# Tuning a minibinder against a bacterial DNA polymerase beta domain

The target is a region of a bacterial DNA polymerase beta domain-containing protein: MKTFNEIKKRLSEQKPILLKKYKVNRLGIFGSYVRGDQHQSSDLDVLIDYEDAPSLITLIELEYYLSEIVGVKVDLVTNKGIKPQLKDSIIKEVVYV

The starting design is an 80-residue minibinder: MSLDDLYFYAYVPLDDPDDPDLVVIHVVAVNRNGEVRERRPYTIPYPPDDDSLHLYGDDWTVREIPAPGDPNARAFLIRR

Modelled complex:
């Protein structure tokens, strides 16, 4: 199982591609991997912040790409797509890469 | 799971009475055998970005198809 620090490193290495190809300004990790209560089947919760809204196709492609890079299934959430009732809890725990 | 072996069916309801500023797009990943592999919601700002549902020529084709049972919803077939 990959550590939180290794996942952060792999994601940080992708930041130039994320900005150039995918228009992602900022990338963060939240959820079980940040809290340390993940298990082998846990998905990696990733928050992205963007300047221009990505297309649905871009979101699907990016989610599968990041999953491949980090070696676990990524659940991708956009900053503007956070449901209001979840926003405070996510922002409190997110760790930006 | 490889994108090369999947296609996607996306269902976009045009009404969301729970949050008028968001839409939940329901995406179903399907393999070559017609088996559903995943079902994922994507919550995005409403309305969807101007060209976001009509991208083509970037290794992906998007074809709008009739949404069964709801003439006001949109449905899309997405494949490489």
């Amino acid at each position: 199982m990959k550590t939180f620090n290794e996942i952060k490193k792999r994601l940080s290495e992708q930041k130039p591609i994320l900005l150039k190809k995918y228009k992602v300004n900022r990338l963060g990790i939240f959820g079980s991997y940040v809290r340390g209560d993940q298990h082998q089947s846990s998905d990696l919760d990733v928050l992205i912040d963007y300047e221009d809204a990505p297309s649905l196709i871009t979101l699907i492609e990016l989610e599968y790409y990041l999953s491949e890079i980090v070696g676990v299934k990524v659940d991708l959430v956009t900053n503007k797509g956070i449901k209001p009732q979840l926003k405070d809890s996510i922002i409190k725990e997110v760790v930006y890469v | 799971m490889s994108l090369d072996d999947l296609y996607f069916y996306a269902y976009v309801p045009l009404d969301d009475p729970d949050d008028p500023d968001l839409v939940v797009i329901h995406v179903v990943a399907v393999n070559r055998n017609g088996e559903v592999r995943e079902r994922r919601p994507y919550t995005i700002p409403y309305p969807p970005d101007d060209d976001s549902l009509h991208l083509y020529g970037d290794d992906w084709t998007v074809r709008e198809i009739p949404a069964p049972g709801d003439p006001n919803a949109r449905a899309f077939l997405i494949r490489r």

The site centres on a target helix that presents hydrophobic L56, I57, L59, I60 and Y64 beside acidic E61 and E63. The binder covers it largely with strand residues, including F8, I25, R40 and Y42.

All structures and binding outcomes here are computed estimates, not measurements. Each variant is built on and compared with the incumbent, the best design so far.

## 1. What does L22I/R40L/L53V do to the starting design?

Prediction: It is predicted to be harmful and is set aside. Binder R40 forms a salt bridge with target E63 and a hydrogen bond to the backbone of target V74, neither of which a leucine side chain can supply. Binder L22 only grazes the target, and L53 has no lasting contact. The arginine is the likeliest loss, but the variant cannot be placed reliably and the mutations are not separated.

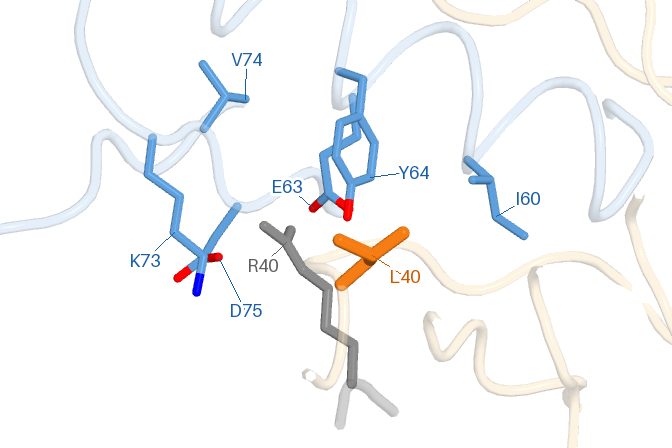
R40L overlaid on the incumbent's pose, with the old side chain gray, the new one orange, and target residues including E63, K73 and V74 blue. Here and below, any dashes link polar atoms that lie close in one sampled model; the description keeps to bonds found in a majority of the models.

## 2. How does F8L/P45A fare?

Prediction: Predicted affinity falls sharply, and the starting design stays. Binder F8 lies against target I60 and Y64, while binder P45 brushes target Y50 and K80. Leucine may cover that hydrophobic patch less fully than an aromatic ring, and alanine may loosen a backbone that proline restrains. No dependable pose emerges to distinguish these explanations.

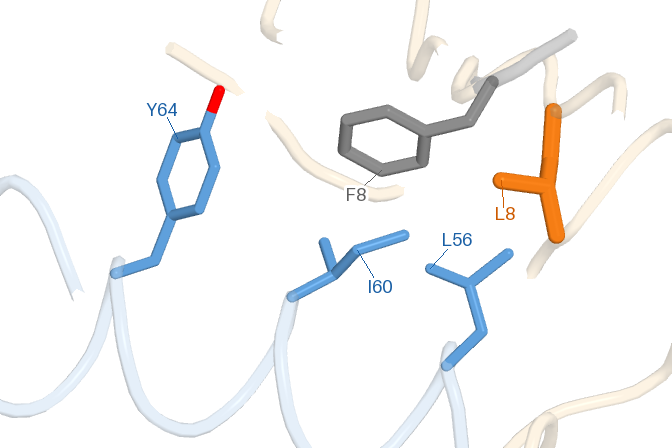
F8L overlaid on the incumbent's pose, beside target L56, I60 and Y64.

## 3. What follows from R40A/I44R?

Prediction: Predicted affinity is far lower, so the pair is dropped. Alanine cannot make binder R40's salt bridge, and binder I44, which lightly touches target L59, becomes a charged residue beside a hydrophobic surface. Either could account for the variant's uncertain placement.

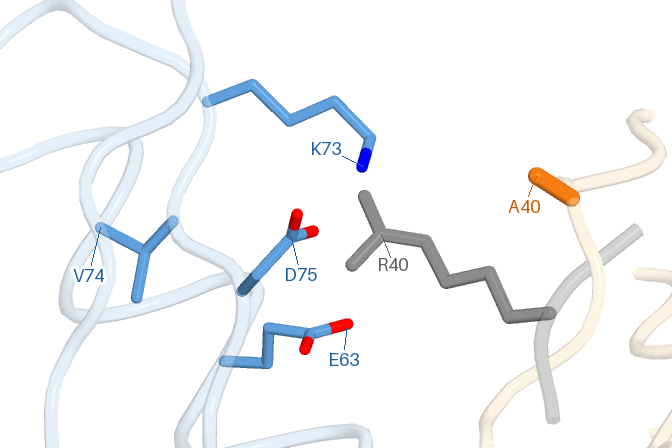
R40A with target E63, K73, V74 and D75.

## 4. What happens with L3W/D19E/L22F?

Prediction: The set is predicted to be very harmful and is not kept. In the incumbent, binder L3 rests on target E61 and Y64, while binder D19 and L22 skim the region around target P84. Two bulkier aromatic side chains might crowd these edges, though there is no reliable complex to confirm it.

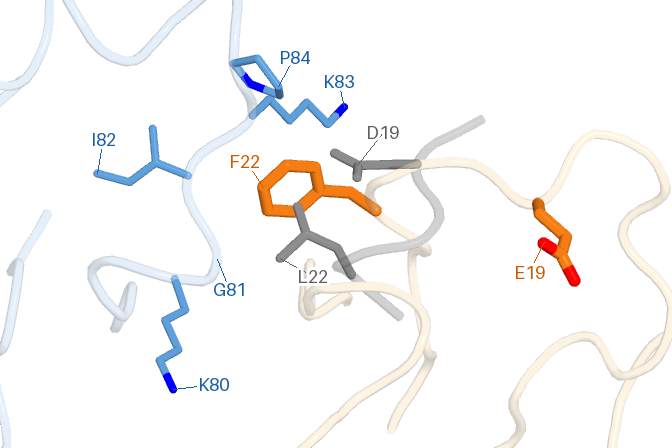
L22F and D19E with target residues K80 through P84.

## 5. What does R80V do alone?

Prediction: Predicted affinity falls steeply, leaving the incumbent in place. Binder R80, the last residue of the chain, only grazes target E61, yet the valine variant has no clear binding mode. Lost attraction to that acidic residue is possible, but so slight a contact does not explain so large an effect.

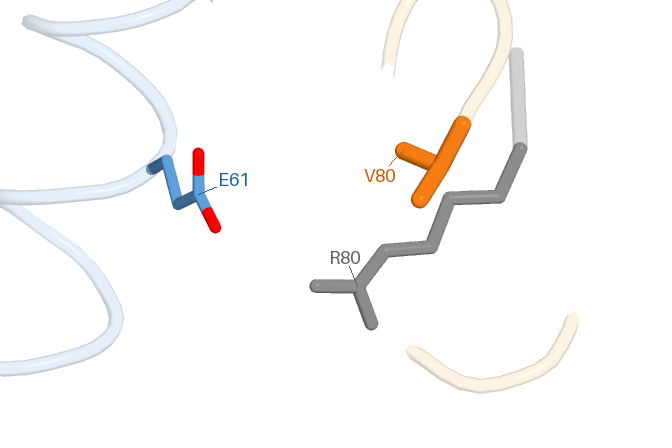
R80V overlaid on the incumbent's pose, near target E61.

## 6. How does R40D compare?

Prediction: It is predicted to be strongly harmful and is rejected. Aspartate puts a short, negative side chain where binder R40 pairs with target E63, with target D75 also nearby. The resulting pose is uncertain, but attraction probably gives way to repulsion. This single mutation shows that position 40 matters, consistent with the leucine and alanine variants.

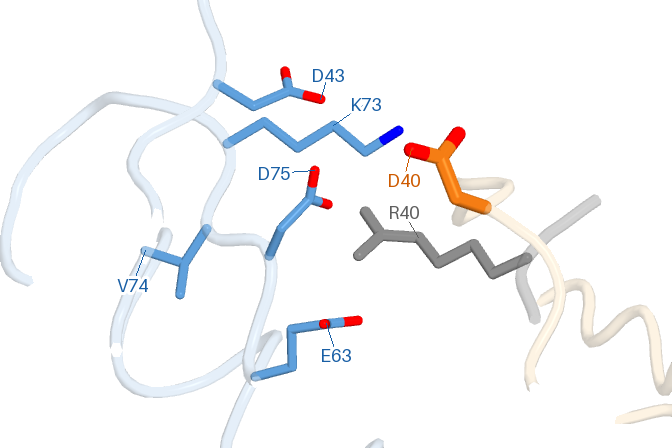
R40D with target D43, E63, K73, V74 and D75.

## 7. What is the effect of G57S?

Prediction: Predicted affinity rises, and this variant becomes the incumbent. Neither glycine nor serine at this binder loop position holds a target contact. The only addition is binder D59 approaching target E61, a like-charge pairing that does not explain the gain. Serine may help by limiting the loop's flexibility.

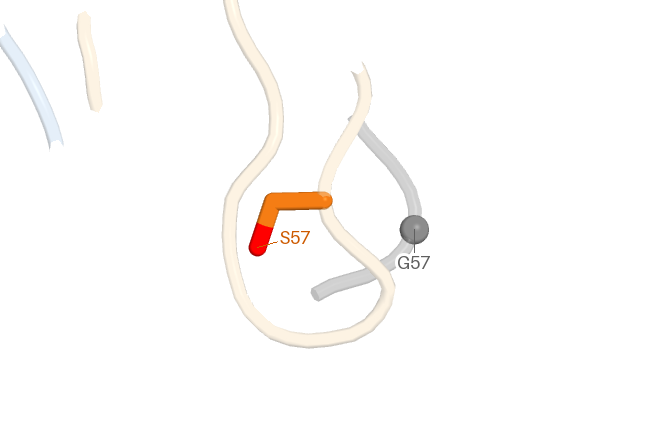
G57S, with no target residue close enough to draw.

## 8. What comes of Y56L?

Prediction: Predicted affinity is much lower, so the G57S design stands. Binder Y56 sits in the helix without a persistent target contact, and the leucine variant cannot be positioned with confidence. The contacts offer no explanation, although the ring might support the binder's own structure in this sequence.

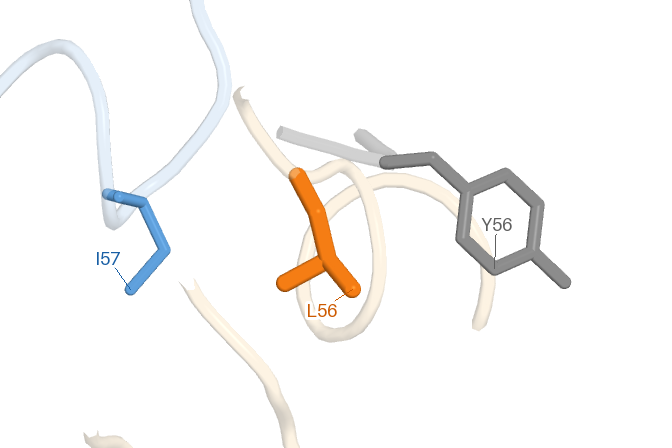
Binder mutation Y56L beside target I57.

## 9. How does L3I/R37V fare?

Prediction: The pair is predicted to be helpful, and both mutations are carried forward. Binder I3 meets target E61 and Y64 just as leucine does, while binder position 37 has no regular contact before or after. Valine's preference for strands could steady the binder, or isoleucine could fit more closely, but neither is tested alone.

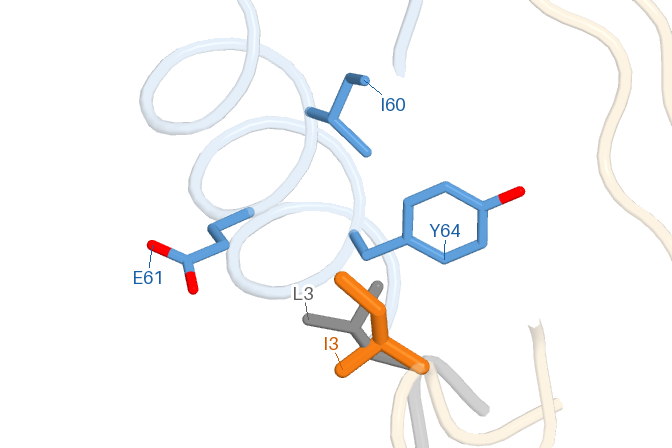
L3I with target I60, E61 and Y64.

## 10. What does F8Y/L22H/T43D do?

Prediction: Predicted affinity falls a long way, and the set is discarded. In the incumbent, binder F8 contacts target I60 and Y64, binder L22 contacts target G81 and K83, and binder T43 also lies on that glycine. Each replacement is more polar and may be costlier to bury. With no trustworthy pose, their individual shares remain unknown.

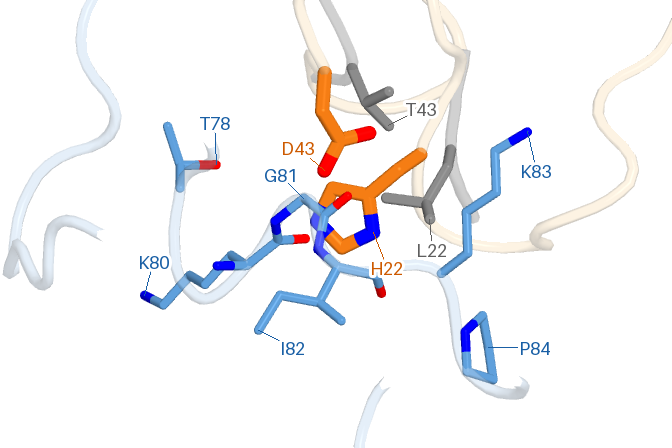
T43D and L22H overlaid on the incumbent's pose, with target T78 and K80 through P84.

## 11. What happens with I65V?

Prediction: It is predicted to be harmless but brings no gain, so the incumbent stays. Neither side chain at this binder loop position engages the target consistently. Elsewhere, binder D19 loses its contact with target P84 at little apparent cost.

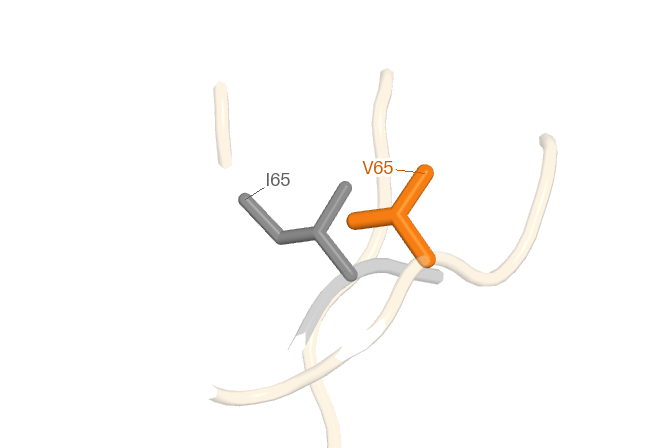
I65V, with no target residue within drawing range.

## 12. How does M1W compare?

Prediction: Predicted affinity is far lower, and tryptophan is not adopted. The binder's first residue trades a glancing contact with target Y64 for one with target E68. Binder W60 stops packing against target E61, and binder D59 also leaves that glutamate. The large ring may shift how the binder sits, though these changes only partly explain the result.

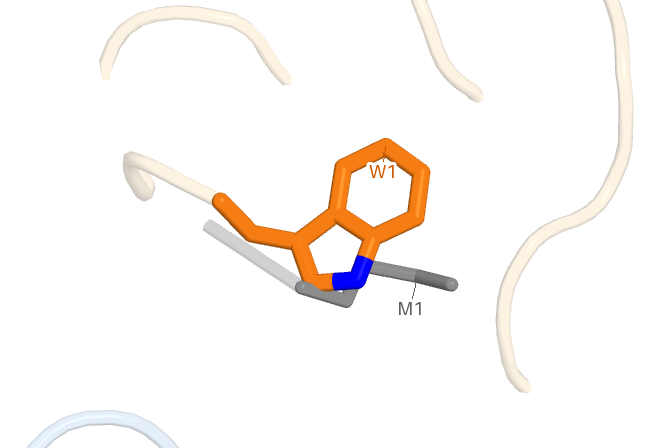
M1W, with no target residue near enough to show.

## 13. What follows from M1Q/T61E?

Prediction: Together they are predicted to be very harmful, and the incumbent holds. Binder M1 only brushes target Y64, and binder T61 has no stable target contact. Replacing a strand-favoring threonine with glutamate, close to binder D58 and D59, could unsettle the fold. That is conjecture, since the pose is unresolved and the old contacts give no clear cause.

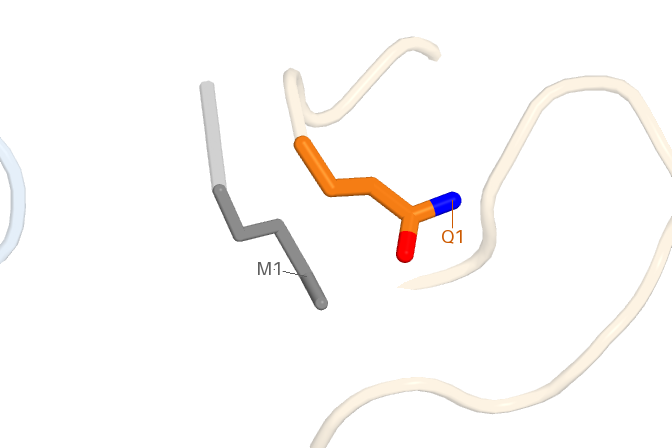
M1Q, with no target residue close enough to appear.

## 14. What is the effect of L53T?

Prediction: Predicted affinity is about level, and the mutation is not kept. This binder helix position exchanges a faint contact with target L56 for one with target S55. Binder R40 no longer rests against target Y64 and K73, suggesting that its polar bonds count for more than that packing.

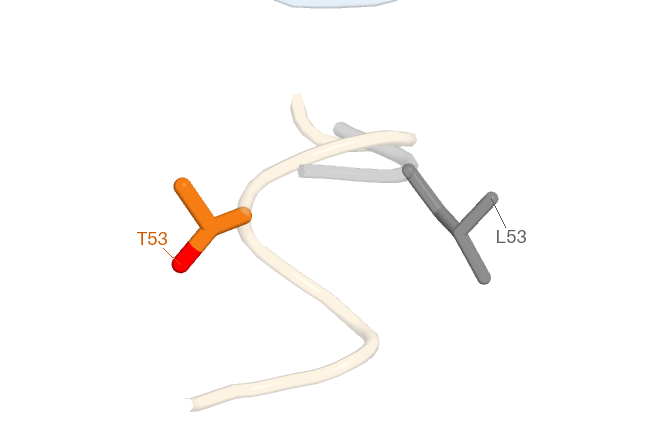
L53T with the incumbent overlaid on the new pose and no target residue in drawing range.

## 15. What comes of L53V/H54P?

Prediction: The pair is predicted to be harmless without displacing the incumbent. Binder V53 loses the light touch on target L56. Where binder H54 lies against target S55, P54 makes a backbone hydrogen bond with target L56. Binder L55 also reaches that leucine, and binder R40 gains a salt bridge to target D75 while leaving target Y64. New contacts need not raise predicted affinity.

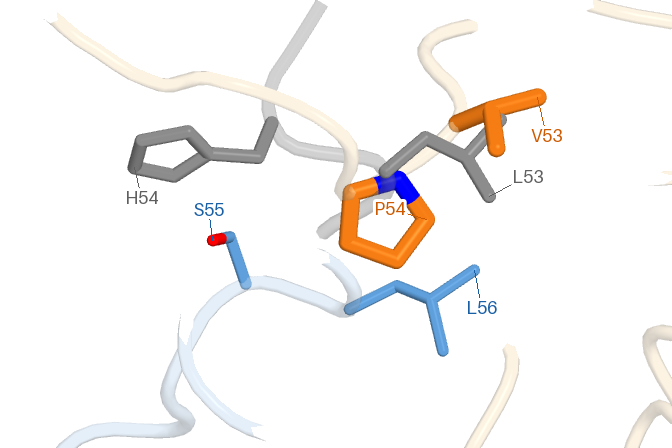
H54P and L53V near target S55 and L56, with the incumbent overlaid on the new pose.

## 16. What does I44L/S52Y/Y56L do?

Prediction: Predicted affinity is higher, making this the new incumbent. Binder position 44 goes from grazing target L59 to packing against target L56. Binder S52's backbone hydrogen bond to that leucine disappears with tyrosine, but binder L55 now makes one. The new binder L56 also presses against target L56 and bonds, backbone to backbone, with target L56 and I57.

Elsewhere, binder F8 gains target I57 and binder R40 bridges to target D75. Binder I3 and F8 leave target Y64, and binder L22 leaves target G81. The binder helix appears to reseat against the start of the target helix, where backbone groups are free to bond. Since Y56L alone is predicted to be very harmful in variant 8, its effect seems to depend on the surrounding sequence.

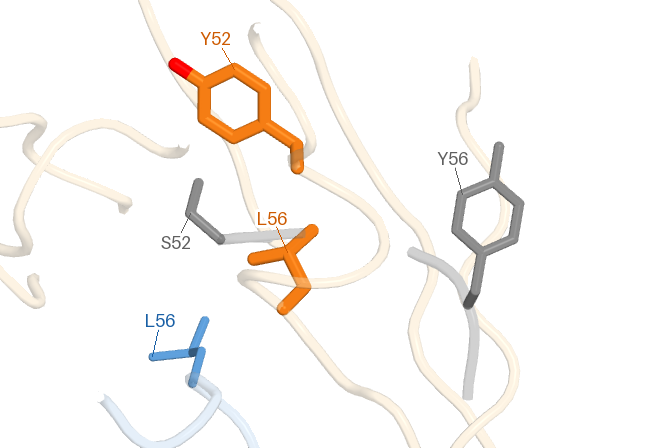
Binder mutations Y56L and S52Y beside target L56, with the preceding incumbent overlaid on the new pose.

## 17. How does Y42S/P45Q/L55I fare?

Prediction: Predicted affinity falls heavily, and none of these is retained. Binder Y42 covers target L56 and I60 and hydrogen-bonds to target E63, a double role for which serine is too short. Binder P45 rests on target K80, and branched isoleucine may disturb the helix where binder L55 bonds to the target backbone. All are plausible causes, and the variant's pose is too uncertain to choose among them.

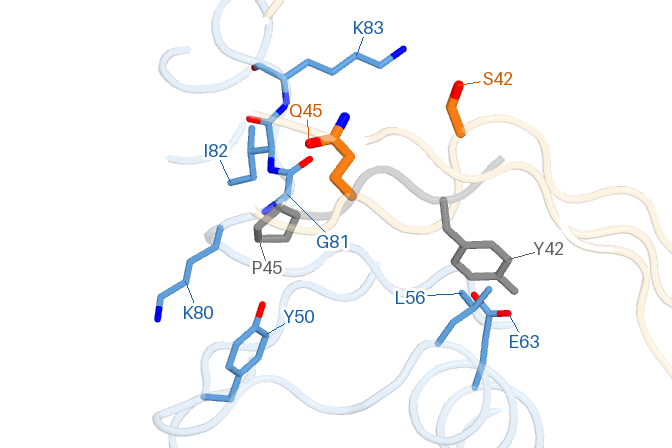
Y42S and P45Q overlaid on the incumbent's pose, with target residues including Y50, L56, E63 and K80.

## 18. What happens with M1Q/E38L?

Prediction: The pair is predicted to be helpful and joins the incumbent. Binder E38 gives up a hydrogen bond to target Y64 and a salt bridge to target K73, and leucine settles on target I60 instead. Binder L22 regains target G81, and binder R40 no longer sits near the like charge of target K73. Binder Q1 loses methionine's slight touch on target Y64. Added hydrophobic cover is a reasonable explanation, though E38L is not tested alone.

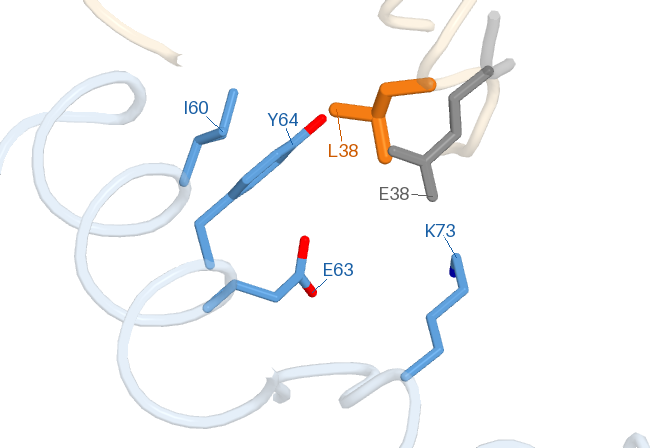
E38L with target I60, E63, Y64 and K73.

## Which design comes out ahead?

Variant 18 is the best overall, with predicted affinity far higher than the starting design's and a confidently modelled interface. It carries M1Q/L3I/R37V/E38L/I44L/S52Y/Y56L/G57S.

Its sequence is: QSIDDLYFYAYVPLDDPDDPDLVVIHVVAVNRNGEVVLRRPYTLPYPPDDDYLHLLSDDWTVREIPAPGDPNARAFLIRR

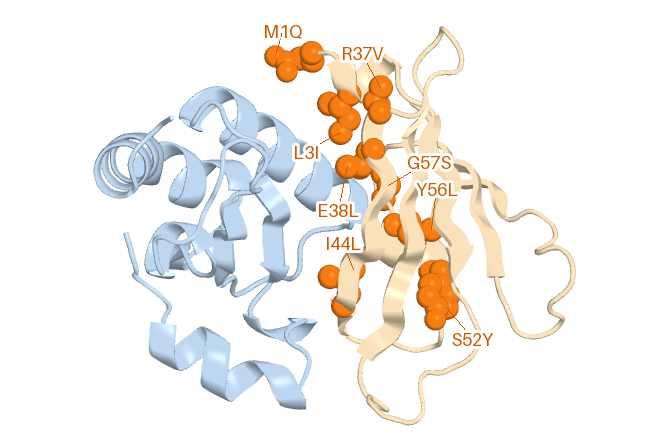
The final complex, with the target pale blue, the binder pale orange and side chains that differ from the start as orange spheres.

## What does this target want from a binder?

The predictions favor hydrophobic cover over target L56, I57 and I60. Binder I25, L44 and L56 meet the first, binder W60 and I78 meet the second, and binder L38 meets the third. The aromatic rings of binder F8 and Y42 each span neighboring parts of this patch.

Around that core, they favor well-placed polar bonds. An arginine at binder position 40 reaches target E63, D75 and the backbone of L76, and a tyrosine at binder position 42 bonds to target E63. Binder positions 55 and 56 offer their backbone to the start of the target helix.

The predictions argue against an acidic residue at binder position 40 and against the terminal mutations M1W and R80V. Less firmly, because the mutations come in groups, they disfavor shrinking binder F8 or Y42, or making binder L22 and T43 more polar where they face target G81. Positions with little target contact can still move predicted affinity either way, and mutations in the binder helix are best judged together with their neighbors.